Scientist: The target is an ASCH domain-containing protein: MGFQTEFNSVCKFKNDQELYELFEYGRGKMVKEGFRVFPTGQKVIAYTPDNVAVAIVRIVGCIAEINFQGEEVTEVEMEFIRKLNEEESRIQTKLAFEMFFGEQKV

The starting nanobody, numbered sequentially along its chain, is: QVQLVESGGGLVQAGGSLRLSCGASGTIDSYNAIGWYRQASGKQRELVASIIFRDFNFYADSVKGRFTISRDNAKNTVYLQMNSLKPEDTAVYYCKAAENYGGQRFSYWGQGTQVTVSS

Predicted starting complex, target first:
Amino acid sequence: MGFQTEFNSVCKFKNDQELYELFEYGRGKMVKEGFRVFPTGQKVIAYTPDNVAVAIVRIVGCIAEINFQGEEVTEVEMEFIRKLNEEESRIQTKLAFEMFFGEQKV
Amino acid sequence: QVQLVESGGGLVQAGGSLRLSCGASGTIDSYNAIGWYRQASGKQRELVASIIFRDFNFYADSVKGRFTISRDNAKNTVYLQMNSLKPEDTAVYYCKAAENYGGQRFSYWGQGTQVTVSS
């Protein structure tokens, strides 16, 4: 790549409003800093801003763009598939800290 | 079909407290989201608080720190504890649940319970 592009295989929401809208309406969007590639058409785990695993979602699409302020961003659209149960959330959250996020407060 | 029944509304003085209850026909965890909306006379219905995941609750800014949403899974009931009530909280409060079946989104509303906060 001739520019900095990050490959992402999870949906980590940056704010509570985006996450609420996903759960309430069954479809969501999030904006990530930088140019990122998400696996369109595939299911991934959605995480809260505090890195708690909460749902399975399907990536509908993503658009890398430069916003009005000249910042590189990626808008990601996803559809809600299902909520994780408590055990799934606990295990997946633990694994995600080991694999992606490192040590964080929950 | 999902049935939601609210109770606990009434008249209370400013600074007082009320607890609303929403009895649901389904298991609370089966809903994508379940929570409370309110509609004051002449205004649009607005979100108050919602449970979207066991330990993740979402609140409108106007009620943060004063209202607490919770649930009792054994009773299939969602609660809204309303503290430090203000006259501006006067509204009909509605329980709402959201589900997603087969790619379709469904919303279910209770009939509402009146909360009136006097000065």

Colleague: All structures and binding effects here are computed estimates that await experimental confirmation.

Scientist: Does the binder's F58Q+R105L variant lose predicted affinity?

Colleague: Yes, a great deal. Binder F58 rests against target D16, Q17 and Y20, and binder R105 against target Y25. The variant cannot be placed reliably, so losing those contacts is only a plausible cause. The starting design remains the parent.

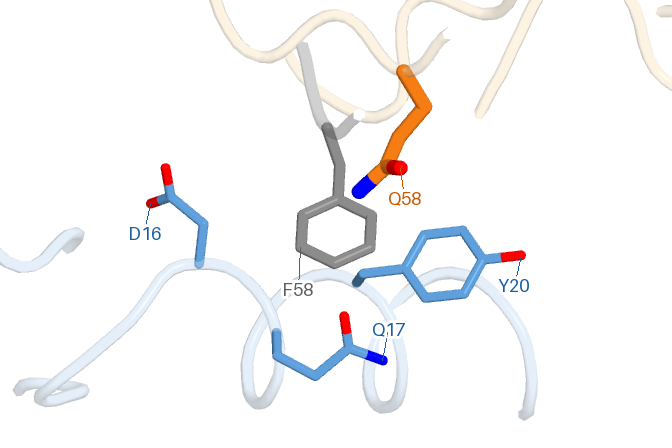
Binder F58Q, with the old side chain gray and the new one orange, beside target D16, Q17 and Y20 in blue. Each close-up shows one of several predicted models, with close polar atoms joined by dashes; the discussion ignores those that don't recur across predictions.

Scientist: Is F58W expected to enhance or reduce affinity?

Colleague: It is expected to reduce it. Tryptophan keeps the same neighbours and adds a hydrogen bond to target Q17. But despite gains at binder R105, binder S50, I52 and A98 lose contact with target Y20, L19 and E24, respectively. The larger ring may shift the fit.

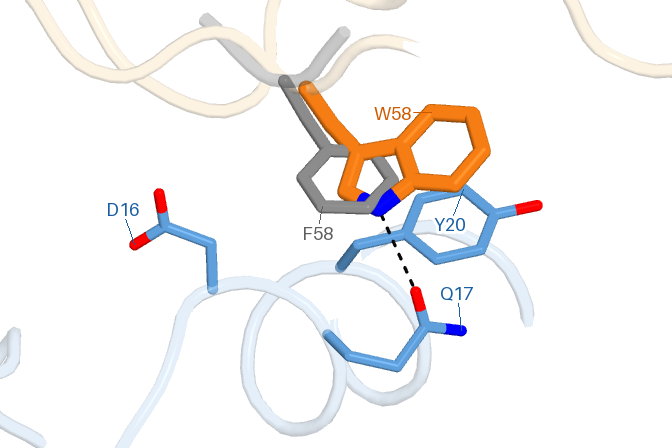
Binder F58W beside target D16, Q17 and Y20.

Scientist: Does D29Q+F53M retain less predicted affinity than the parent?

Colleague: Yes, less. Binder position 29 loses its backbone hydrogen bond to target K83, while methionine keeps target V54 but trades S89 for K83. New polar contacts elsewhere apparently fail to compensate, and either swap could be responsible.

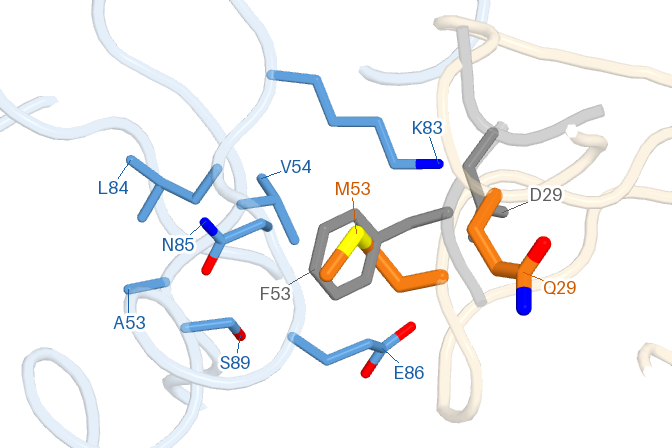
Binder D29Q+F53M beside target V54, K83, E86 and S89.

Scientist: How would you tag N32Y+K96P: better, worse or tie?

Colleague: Worse, by prediction. In the parent, N32 touches target F80, and K96 forms a salt bridge with target E24. Proline removes that positive charge and could distort the base of CDR3, but the variant has no dependable pose to check.

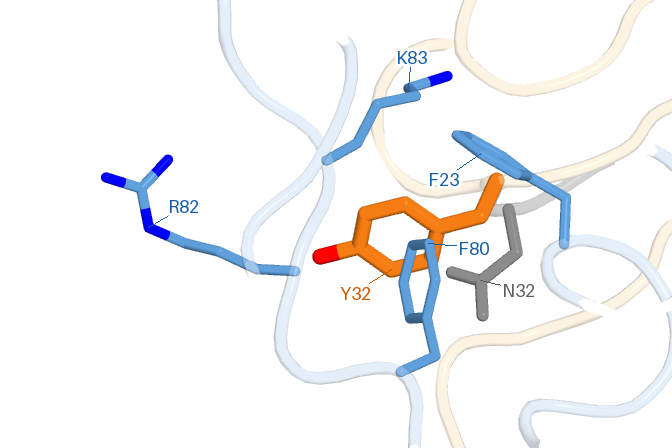
Binder N32Y, laid onto the parent's pose, beside target F23, F80, R82 and K83.

Scientist: Does S50N+I52Y lose affinity in the next round?

Colleague: Yes, predicted affinity falls. Both new side chains hydrogen-bond to target E24, but position 50 leaves target Y20 and position 52 leaves target L19. Binder Y37 and F58 also shed contacts. The added bonds seem to come at the expense of the existing fit.

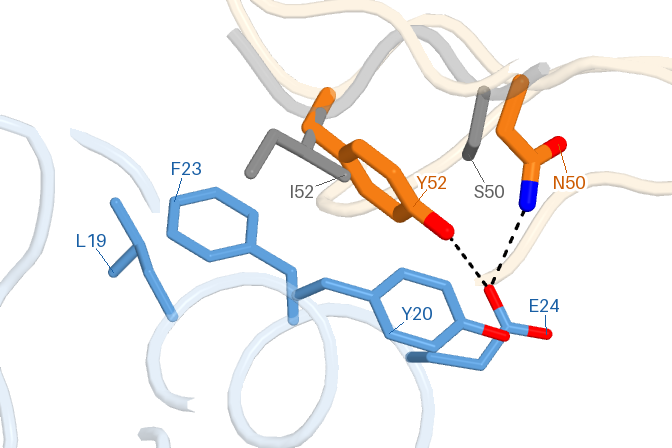
Binder S50N+I52Y beside target L19, Y20, F23 and E24.

Scientist: Should we expect D29W+I52F to be affinity-enhancing or affinity-reducing?

Colleague: Expect it to be reducing. Tryptophan keeps the backbone bond to target K83, phenylalanine meets target L19, Y20 and F23 as isoleucine does, and binder N100 gains contact with target F80. The contacts don't explain this loss.

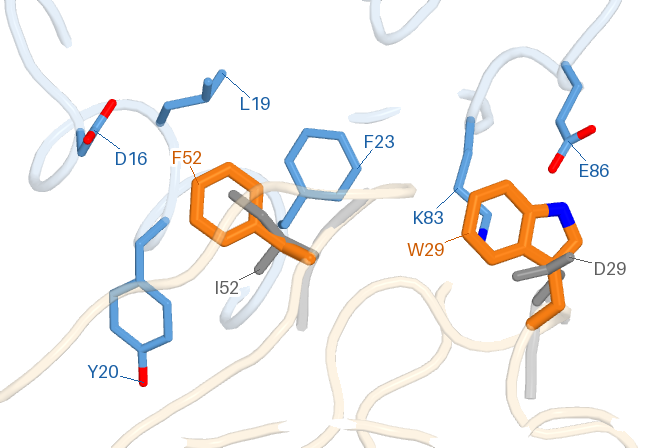
Binder D29W+I52F beside target L19, Y20, F23 and K83.

Scientist: Does N32I+N100L hold less affinity than the parent?

Colleague: No, about the same is predicted. Binder position 32 now reaches target F23 as well as F80, while position 100 stays at the fringe. Binder I52 loses target L19 and binder A98 loses target E24, perhaps cancelling any gain. The parent stays.

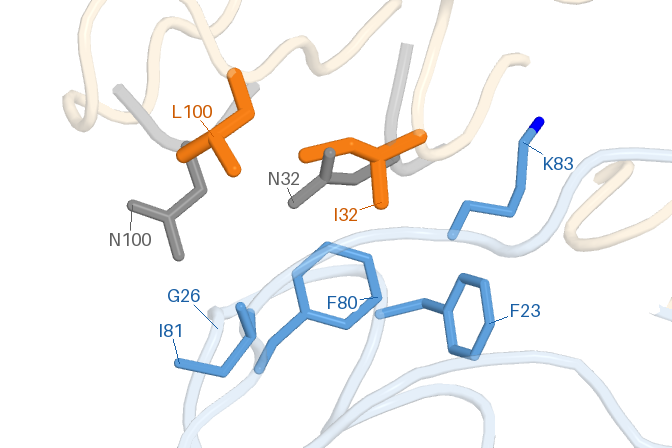
Binder N32I+N100L beside target F23, G26, F80 and I81.

Scientist: Better, worse or tie for F56R+F58Y?

Colleague: Predicted better, and it becomes the parent. Binder F56 lies against target D16, L19 and T48. Arginine keeps the threonine contact and forms salt bridges with target D16 and D50, so a positive charge plausibly suits this acidic patch. Binder Y58 preserves the ring's contacts with target D16, Q17 and Y20. The swaps come together, so neither can claim the gain alone.

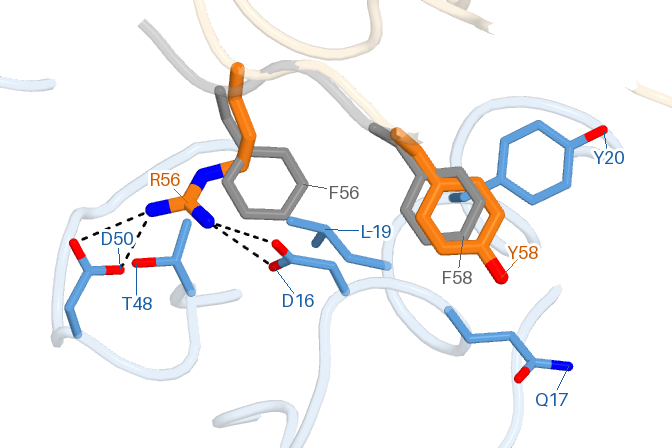
Binder F56R+F58Y beside target D16, Q17, Y20, T48 and D50.

Scientist: Does Y31G+F53L lose affinity against this new parent?

Colleague: Yes, a loss is predicted. Leucine keeps phenylalanine's contacts with target F23 and V54 and adds K83. However, binder positions 29 and 31 both lose their backbone hydrogen bonds to target K83. Flexible glycine may loosen CDR1, though leucine could contribute too.

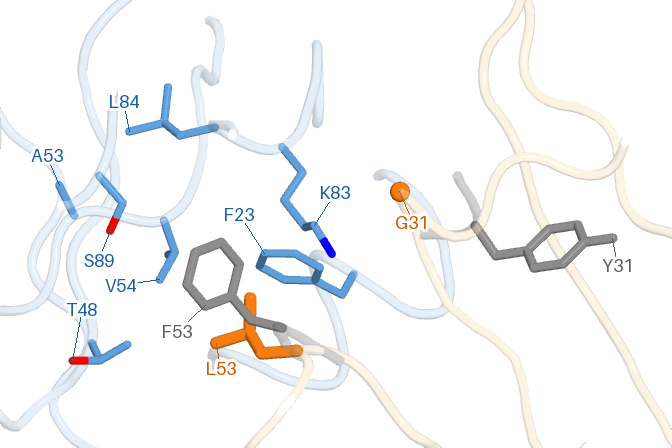
Binder Y31G+F53L beside target F23, V54 and K83.

Scientist: Is F53Y expected to raise or lower affinity?

Colleague: It is expected to raise it, and it is carried forward. The ring still sits against target F23 and V54, now touches target K83, and hydrogen-bonds to the backbone of target L84. Tyrosine's hydroxyl probably adds a polar anchor without sacrificing the hydrophobic fit.

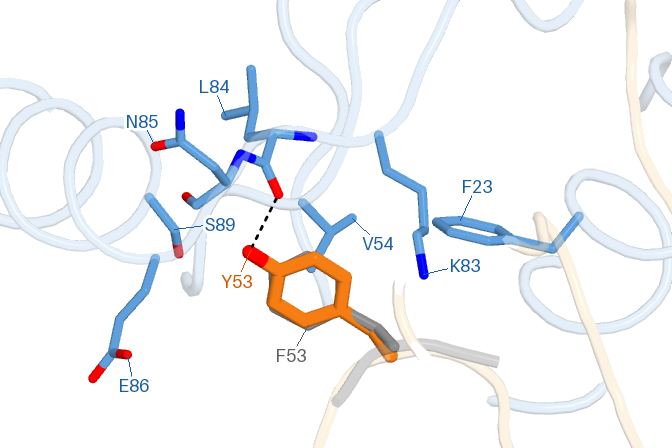
Binder F53Y beside target F23, V54, K83 and L84.

Scientist: Does S50K+N57T retain less affinity than that parent?

Colleague: Yes, far less, as modelled. Lysine keeps serine's contact with target Y20 and adds a salt bridge to target E24, while position 57 only grazes target D16 either way. Binder I52 loses target L19, and binder R56 fits less closely against target D16. A long side chain at 50 may crowd the interface despite its complementary charge.

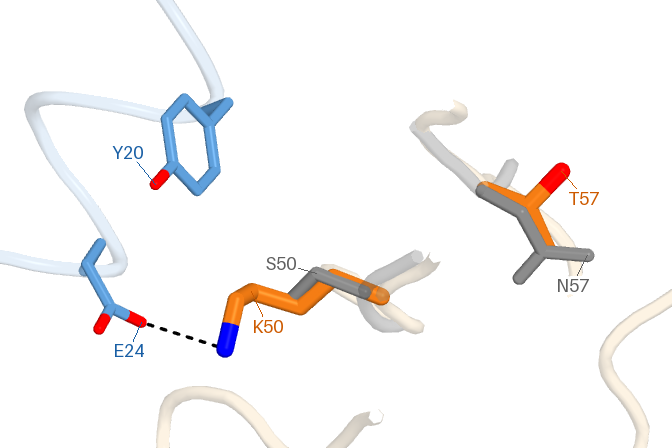
Binder S50K+N57T beside target Y20 and E24.

Scientist: Which tag fits R54L+R105N: better, worse or tie?

Colleague: A predicted tie, so neither swap is kept. Leucine still touches target E86 but cannot form arginine's salt bridge. Binder position 105 gives up target G26, yet bonds to the backbone of target E24 as well as Y25. These effects may offset each other, or both be small.

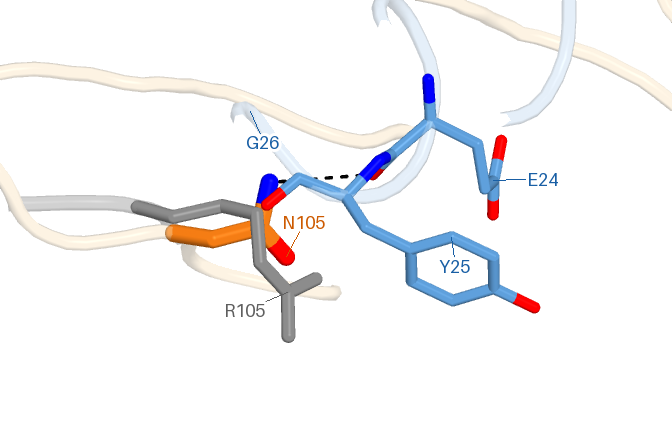
Binder R105N beside target E24, Y25 and G26.

Scientist: Does S50H+R54V lose affinity?

Colleague: Yes, the predicted loss is large. Histidine stays against target Y20 and hydrogen-bonds to target E24, but valine forfeits the salt bridge to target E86, and binder Y53 loses target F23. Since that bridge also disappears in the previous round's tie, bulk at position 50 is the likelier cause.

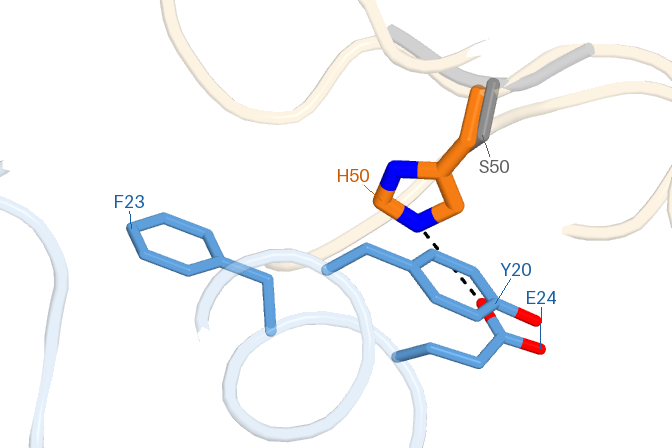
Binder S50H beside target Y20, F23 and E24.

Scientist: Is N32D+R105N expected to be enhancing or reducing?

Colleague: Expected to be enhancing, and it becomes the parent. Binder position 32 keeps its contact with target F80, and binder N105 again bonds to the backbone of target E24 and Y25. Binder N100 gains bonds to the backbone of target F23 and G26, and binder A33 meets target E24. The loops may settle better together. R105N only ties when paired with R54L, so its own share is unclear.

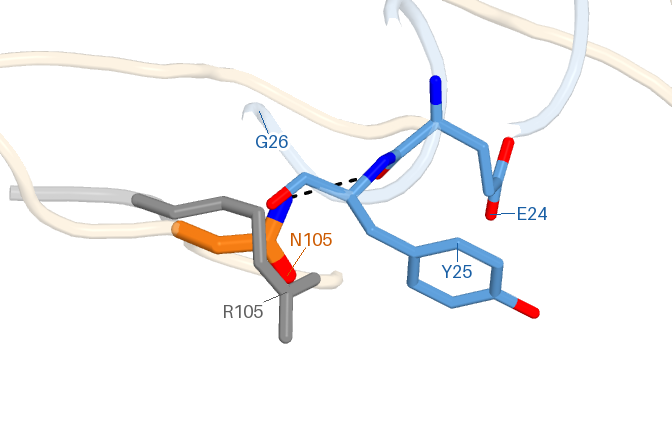
Binder R105N beside target E24, Y25 and G26.

Scientist: Does D32W+Y53T keep less affinity than the parent?

Colleague: Yes, much less is predicted. Binder Y53 touches target F23, V54, K83, L84 and S89 and bonds to the target backbone at L84 and N85. Threonine reaches only target V54, probably leaving that site underfilled. Tryptophan trades target F80 for a backbone bond to target K83, which may also matter.

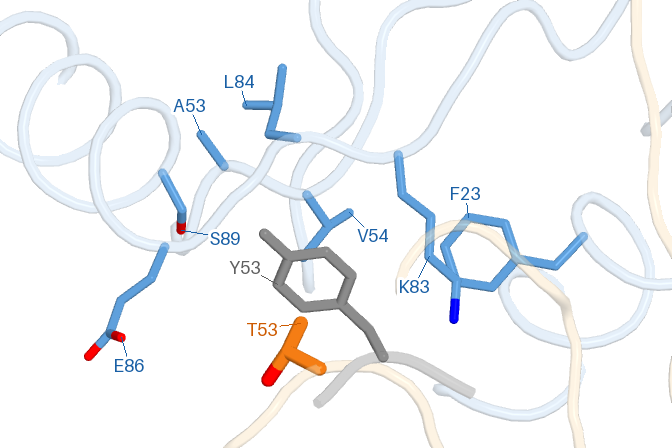
Binder Y53T beside target F23, V54, K83, L84 and S89.

Scientist: And Y53L alone: better, worse or tie?

Colleague: Predicted worse. Leucine keeps target F23 and V54 but loses tyrosine's other contacts, including its hydrogen bonds. Hydrophobicity alone appears unable to replace the ring and hydroxyl.

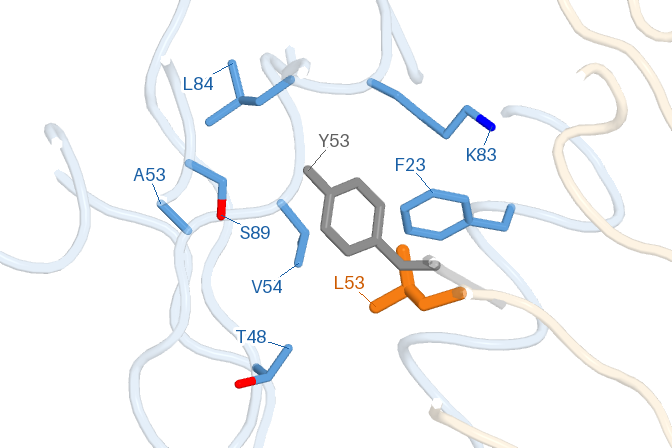
Binder Y53L beside target F23, V54, K83, L84 and S89.

Scientist: Which design comes out best overall?

Colleague: The one carrying N32D+F53Y+F56R+F58Y+R105N. It is predicted to be far better than the start, with moderate confidence in its interface: QVQLVESGGGLVQAGGSLRLSCGASGTIDSYDAIGWYRQASGKQRELVASIIYRDRNYYADSVKGRFTISRDNAKNTVYLQMNSLKPEDTAVYYCKAAENYGGQNFSYWGQGTQVTVSS

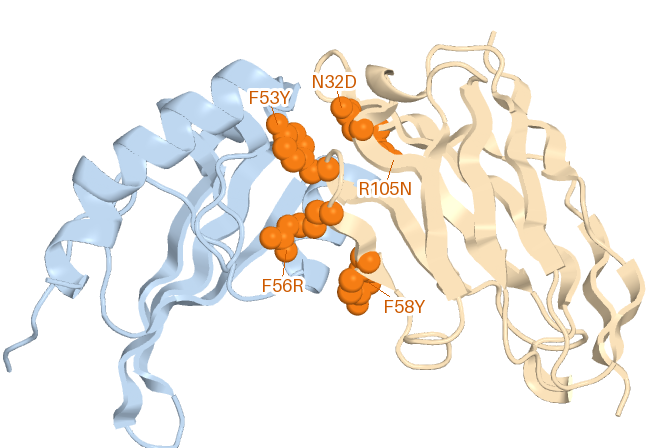
The final complex, with the target pale blue, the binder pale orange and side chains that differ from the start as orange spheres.

Scientist: So what does this target want from a binder?

Colleague: In CDR2, the predictions favor tyrosine at 53, combining a ring against target F23 and V54 with hydrogen bonds to the nearby backbone. As a pair, they favor arginine at 56, facing acidic target D16 and D50, and tyrosine at 58, against target Y20. They also favor binder D32 beside target F80 together with binder N105, whose amide suits the backbone of target E24 and Y25.

The best design keeps binder L47, a small S50 and a branched I52 around target Y20. Binder Y37 and K96 give target E24 polar partners, and binder D29 and Y31 hold target K83 through backbone bonds. Binder R54 pairs with target E86, though that bridge may be dispensable.

The predictions disfavor tryptophan at 58 and leucine at 53. On the less certain evidence of paired swaps, they also argue against enlarging 50 or 52, removing the ring at 58, and placing glycine at 31 or proline at 96. An added hydrogen bond or salt bridge tends not to help when existing close contacts are lost with it.